Substitutions in a minibinder against a Pseudoalteromonas DUF1877 family protein

A tryptophan on a loop stands out in this site on the DUF1877 family protein from Pseudoalteromonas. The site also includes the target's N-terminal methionines and a long loop rich in glycine and acidic residues.

Target sequence: MSMIASLKSISESQLSEMIEAPSKLVSYLYDDESGKVCVMDKAWHGIHFLLNGSAWSSVSIEGSIFLGGVPVSDEDVGYGPARYFTAEQTKEISAGLQKISENDLLVKYLSLVEEPEIYPGFEDNEVDRNYITQNFAHLKTFVEGLAKSGDCLLSFMH

Starting design, 76 residues: GERERLEALLGRLIRRYFQYRAKRAEIEAALADPDVQGDPEEYKDNQFLHRYYTGLINQAGGEEIPAVLRKLAALN

The two are predicted to dock like this:
Amino acid sequence: MSMIASLKSISESQLSEMIEAPSKLVSYLYDDESGKVCVMDKAWHGIHFLLNGSAWSSVSIEGSIFLGGVPVSDEDVGYGPARYFTAEQTKEISAGLQKISENDLLVKYLSLVEEPEIYPGFEDNEVDRNYITQNFAHLKTFVEGLAKSGDCLLSFMH
Amino acid sequence: GERERLEALLGRLIRRYFQYRAKRAEIEAALADPDVQGDPEEYKDNQFLHRYYTGLINQAGGEEIPAVLRKLAALN
């Protein structure tokens, strides 16, 4: 099984059009080259746990990136719907993420290793720690770019 | 009008709800399959997907559909 998270930028006007007429959503997610894309790979659930302290709950808007947001449509884009965050929410997410260093994120890493519900599972070694921190740094940079450009954020599992 | 909009939304939510239930039913069948039960990694993956789709089911059925039904009831 492979369950990968990706994030993609979308302008407010494109998002409004997609919500009203979602037939182009799948082609936008997978074929459009104008939007910026951040592939979070399999780091997403580990990062979710470290931001929230739990496998499934969110305690902040930045902690809701992977499992929160509003479904764009009823279309299945891989593992359920694509979900969106508004431009204002994207700025809030960026502000929240920027307060967290990679070292801060790792404070609870051993709890992550021991959590049985985490996909795909992580080991107590440097490779997995670096995988998490490198993807978290990428996430922070990506969302900050969207916040500065005033874009909305799409989040989807595929 | 507002009633027609809410009824269309309800239709889409019900379709999505049953799509998720169908996916979870497939996962439940996989969890019962002896070949899957004999593969610890595959079994764990299906347990994870079961919980993931349960979350989608609960959001649609426990939150979104009831909210639309309450709005429709208020239009009487």

All structures and effects on binding are computational predictions, not measurements. The binder meets the target through helices 1 and 3, and each variant is built from and compared with the best design so far.

L49->Y alters a helix 3 leucine that rests against target M1 and Y79. Predicted binding is about the same, and leucine stays. The tyrosine also reaches target M3, but the binder shifts, and gains along helix 1 may be offset by lost contacts with target W44 and W56.

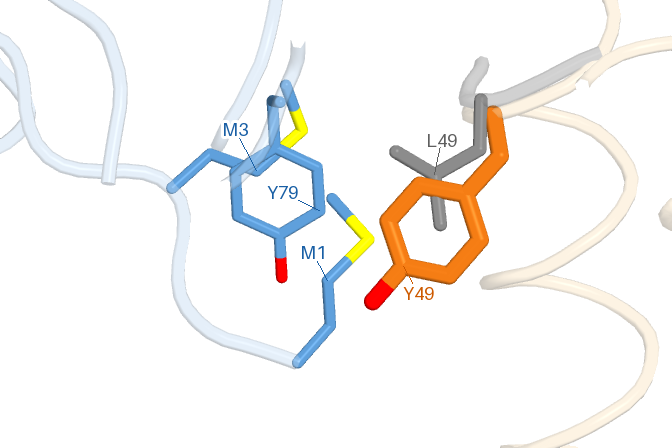
L49->Y beside target M1, M3 and Y79, with the old side chain gray, the new one orange and target residues blue. In every panel, a dashed line is a polar contact in that particular model; the text goes by what most predictions agree on, which may be fewer bonds.

Y52->I replaces a helix 3 tyrosine that contacts target M3, W56, L67 and Y79 and hydrogen-bonds to the Y79 backbone. The variant ranks far worse. It cannot be placed reliably on the target, plausibly because isoleucine has neither the ring's reach nor its hydroxyl.

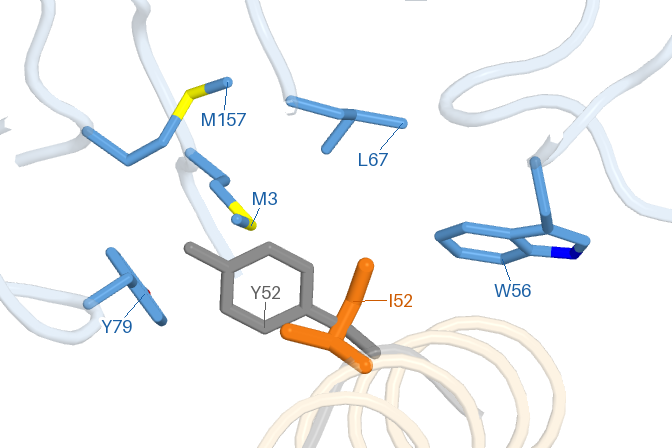
Y52->I laid onto the earlier pose, with target M3, W56, L67 and Y79.

G55->F adds a side chain to helix 3 where glycine makes no consistent contact. The substitution is expected to enhance affinity and is carried forward. The ring lies against target W56 and L67, taking over the latter from binder Y52. Both the added nonpolar contact and the removal of a flexible glycine from the helix could contribute.

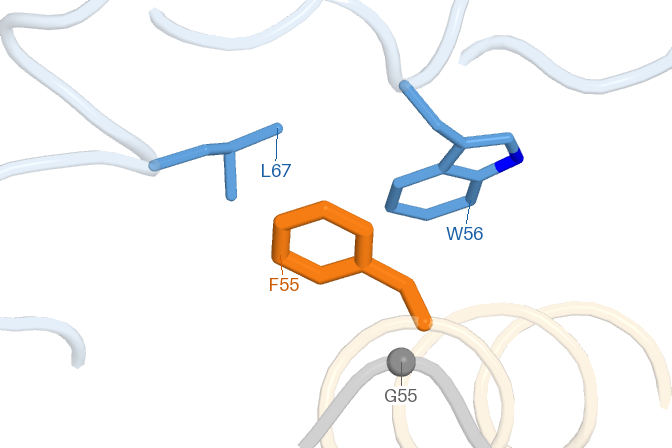
G55->F with target W56 and L67.

Y52->M removes the tyrosine that now touches target M3, W56 and Y79. Predicted binding is weaker. Methionine keeps those neighbors but loses the hydrogen bond to the Y79 backbone, and binder Q59 and E64 lose their bonds to target R83. Nonpolar contact alone seems insufficient here.

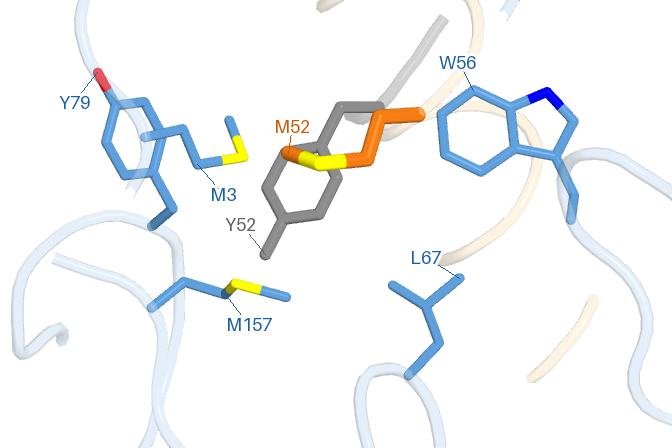
Y52->M among target M3, W56, L67 and Y79.

F55->A trims away the ring lying on target W56 and L67. The variant ranks about level, so F55 remains. Alanine still touches W56, binder Y52 regains target L67, and binder K23 pairs with target D76. Much of phenylalanine's advantage may therefore come from simply replacing glycine.

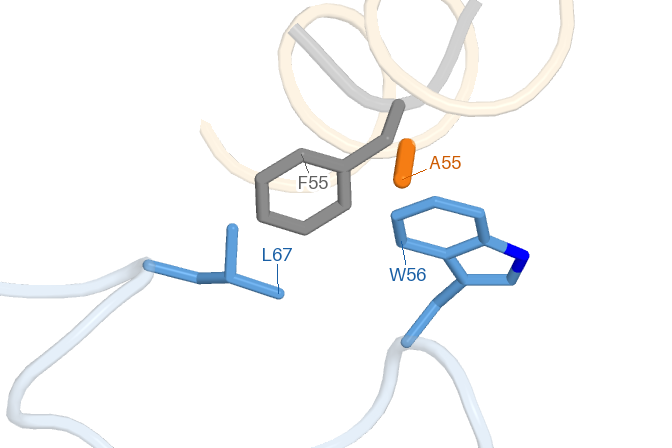
F55->A with target W56 and L67.

F55->I puts a beta-branched side chain in place of the same ring on target W56 and L67. This design is predicted to bind far more weakly. Isoleucine retains only W56, but so does alanine, so that loss does not explain the drop. Branching next to the backbone may suit this helical position poorly.

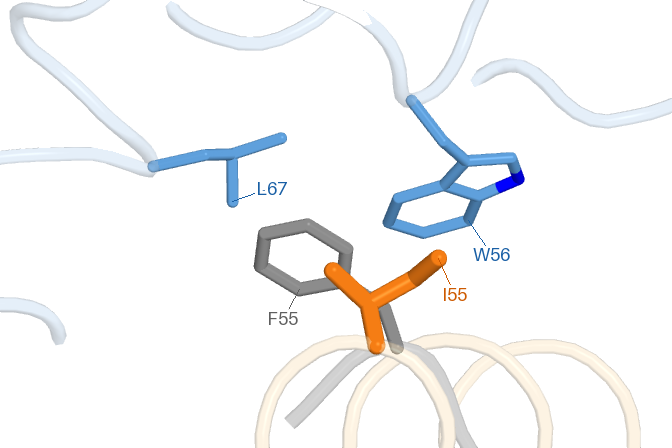
F55->I beside target W56 and L67.

F55->D introduces a negative charge where the ring meets target W56 and L67. The change is expected to reduce affinity. Aspartate only grazes W56, and it is probably both a poor partner for this nonpolar patch and a poor support for the helix.

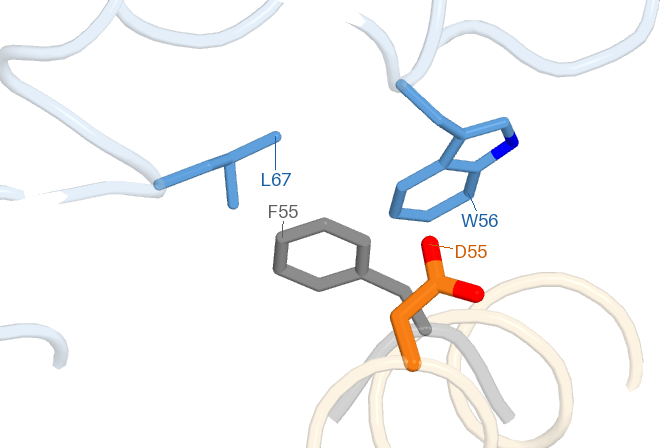
F55->D near target W56 and L67.

F55->L exchanges the ring on target W56 and L67 for another hydrophobic group. The variant ranks worse. Leucine keeps L67 but misses W56. Since leucine favors helices and the smaller alanine is tolerated, shape seems to matter more here than hydrophobic bulk.

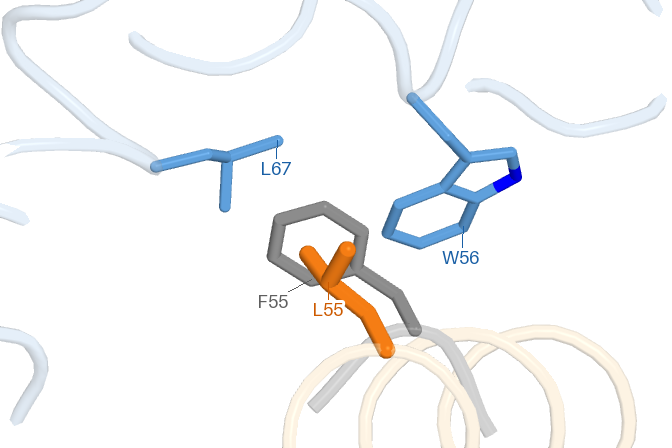
F55->L with target W56 and L67.

E64->N changes a helix 3 glutamate that touches target P71 and forms a salt bridge with target R83. The result is expected to be a weaker binder. Asparagine makes no lasting contact, and binder Q59 also loses its hydrogen bond to R83. Glutamate's length and charge likely hold this polar cluster together.

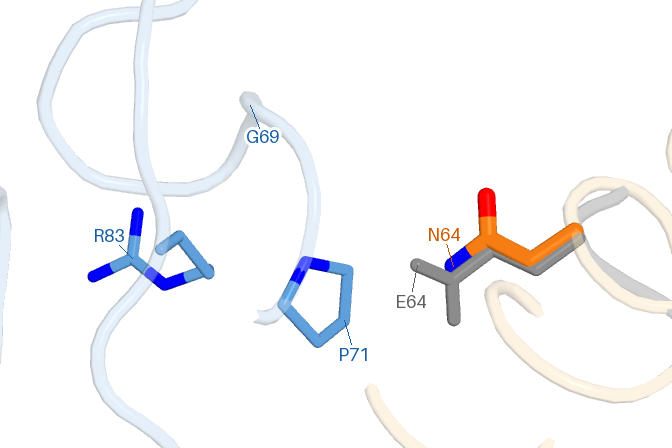
E64->N with target G69, P71 and R83.

F48->L replaces a helix 3 ring set among target M1, W44, H45, W56 and Y119. The variant is predicted to bind more weakly. Leucine contacts only target M3 and Y119, which suggests that it is too small to span this largely aromatic pocket.

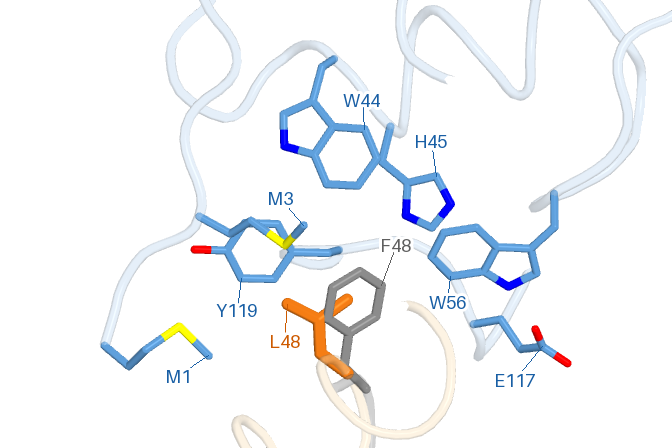
F48->L among target M1, M3, W44, H45, W56 and Y119.

L13->F enlarges a helix 1 leucine that just brushes target P71. The ranking is essentially unchanged, and leucine is kept. The ring finds no stable partner on the target, so the extra bulk apparently goes unused.

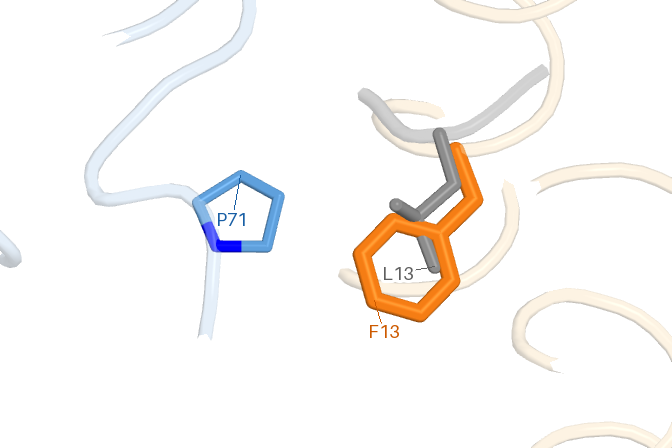
L13->F near target P71.

R12->I swaps out a helix 1 arginine lying along target S73 and D74. Predicted binding is stronger, and this becomes the best design so far. Isoleucine keeps both neighbors and adds target P71, while binder L9 meets target V70. The arginine had no salt bridge there, and a compact nonpolar group probably fits this stretch of loop better.

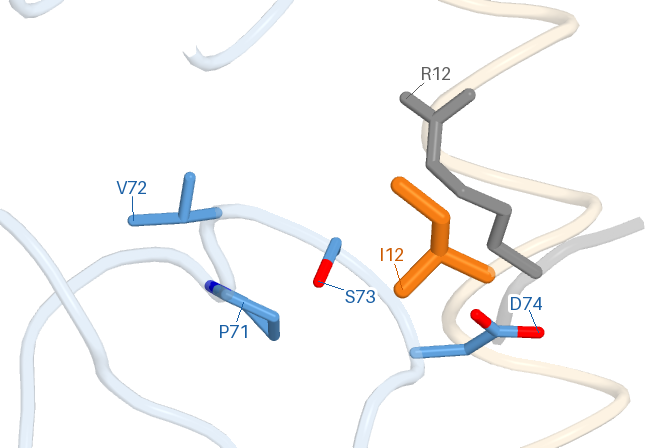
R12->I with target P71, V72, S73 and D74.

R51->L replaces a helix 3 arginine resting on target W56 and E117. Expected affinity hardly changes, and R51 stays. Leucine touches the same residues, suggesting that the charge adds little.

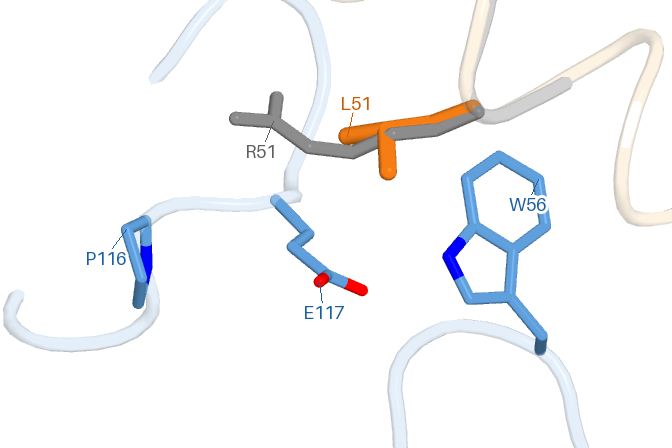
R51->L beside target W56, P116 and E117.

R16->K shortens a helix 1 side chain that contacts target D74 and P81, hydrogen-bonds to the D74 backbone and forms a salt bridge with target D76. The variant ranks about the same and is not adopted. Lysine preserves all but the salt bridge, which is either dispensable or offset by a new hydrogen bond from binder Y20 to target R83.

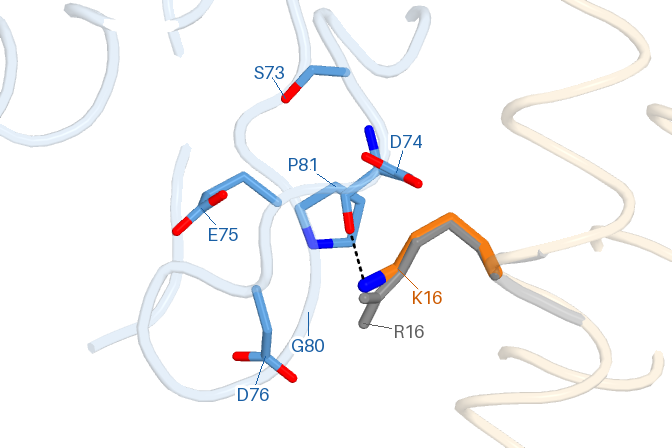
R16->K with target D74, D76 and P81.

L49->V places a smaller residue where leucine meets target M1 and Y79. Predicted binding weakens. Valine still touches both, but binder D45 loses its hydrogen bond to the M1 backbone, and binder R51 leaves target W56. The shorter, beta-branched side chain may change how helix 3 sits.

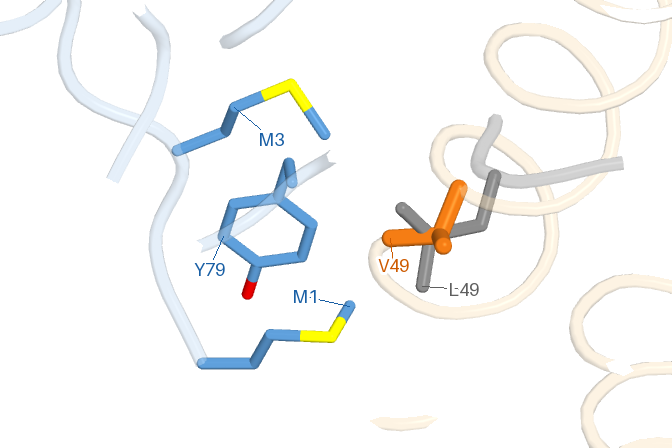
L49->V with target M1, M3 and Y79.

Y52->Q offers an amide in place of the ring that contacts target M3, W56 and Y79 and bonds to the Y79 backbone. This is expected to be a far weaker binder. The binder docks differently, and glutamine has no consistent partner. A polar tip without the ring appears unable to stand in for tyrosine.

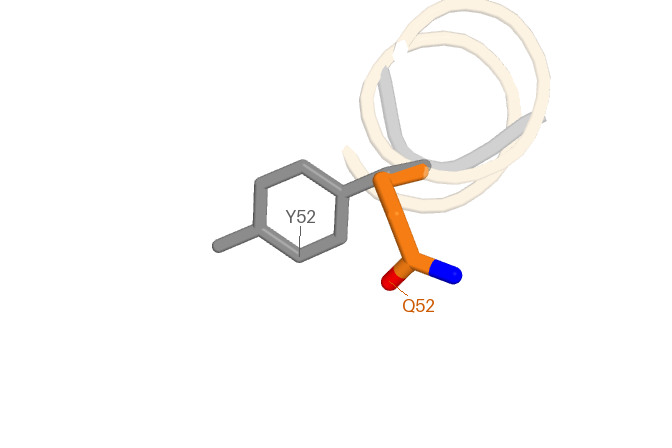
Y52->Q, with the old binder laid onto the new pose and no target residue near enough to draw.

R15->N removes a helix 1 arginine that forms a salt bridge with target D74. Predicted binding holds roughly steady, and R15 is retained. Asparagine scarcely reaches D74, but binder R16 takes up the salt bridge, which may compensate.

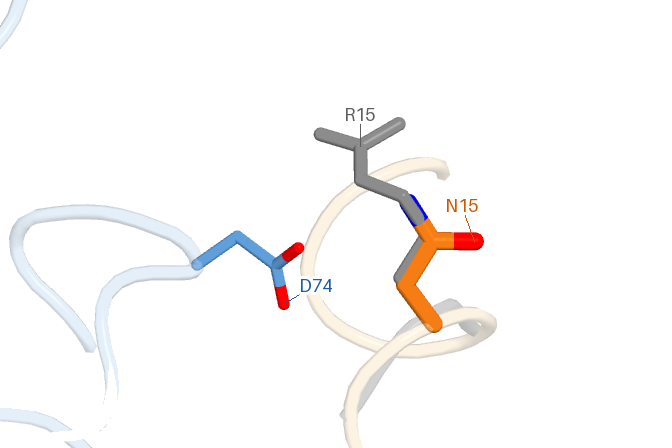
R15->N near target D74.

L56->F enlarges a leucine on the binder's helix 3 that lightly touches target Y79 and R83. The two designs rank about equally, so leucine stays. The ring settles against target L67 and R83, while binder Q59 loses its hydrogen bonds to both and binder E64 loses its salt bridge. The new packing seems to be paid for in polar contacts.

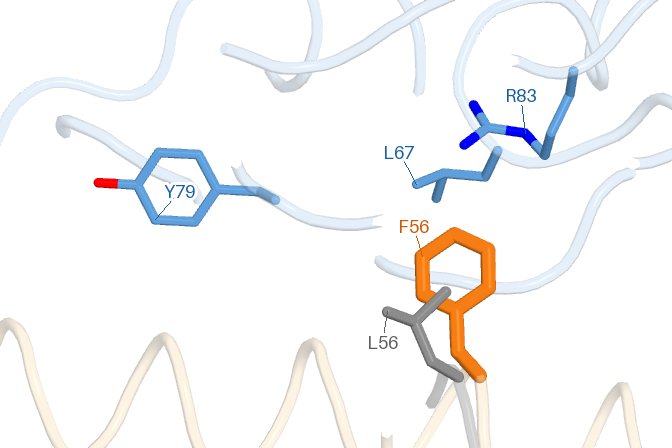
L56->F with target L67, Y79 and R83.

The best design overall carries R12->I/G55->F. It ranks far better than the start, and its interface is predicted with confidence.

Final design: GERERLEALLGILIRRYFQYRAKRAEIEAALADPDVQGDPEEYKDNQFLHRYYTFLINQAGGEEIPAVLRKLAALN

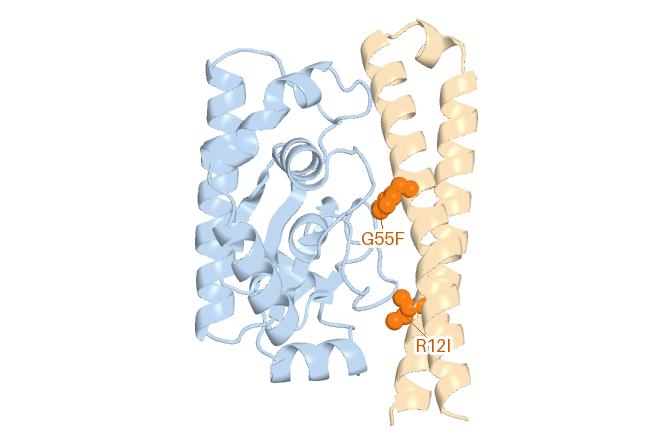
The final complex, with the target pale blue, the binder pale orange and the side chains of I12 and F55 as orange spheres.

The predictions favor a binder anchored by aromatic residues on helix 3. Y52 lies among target M3, W56 and Y79 and bonds to the Y79 backbone, and every replacement tried ranks worse or far worse. Position 48 prefers phenylalanine to leucine against target W44, H45, W56 and Y119. Position 49 accepts leucine or tyrosine, and position 55 does best with phenylalanine or alanine beside target W56. Further along, glutamate is favored at 64, where it joins binder Q59 in holding target R83.

On helix 1, the predictions prefer isoleucine to arginine at 12, next to target P71. Binder positions 13, 15, 16, 51 and 56 each tolerate the one substitution tried, although a basic residue remains beside target D74 in each case. The choices predicted to weaken binding are loss of the ring at 48 or 52, valine at 49, asparagine at 64, and glycine, aspartate, leucine or especially isoleucine at 55.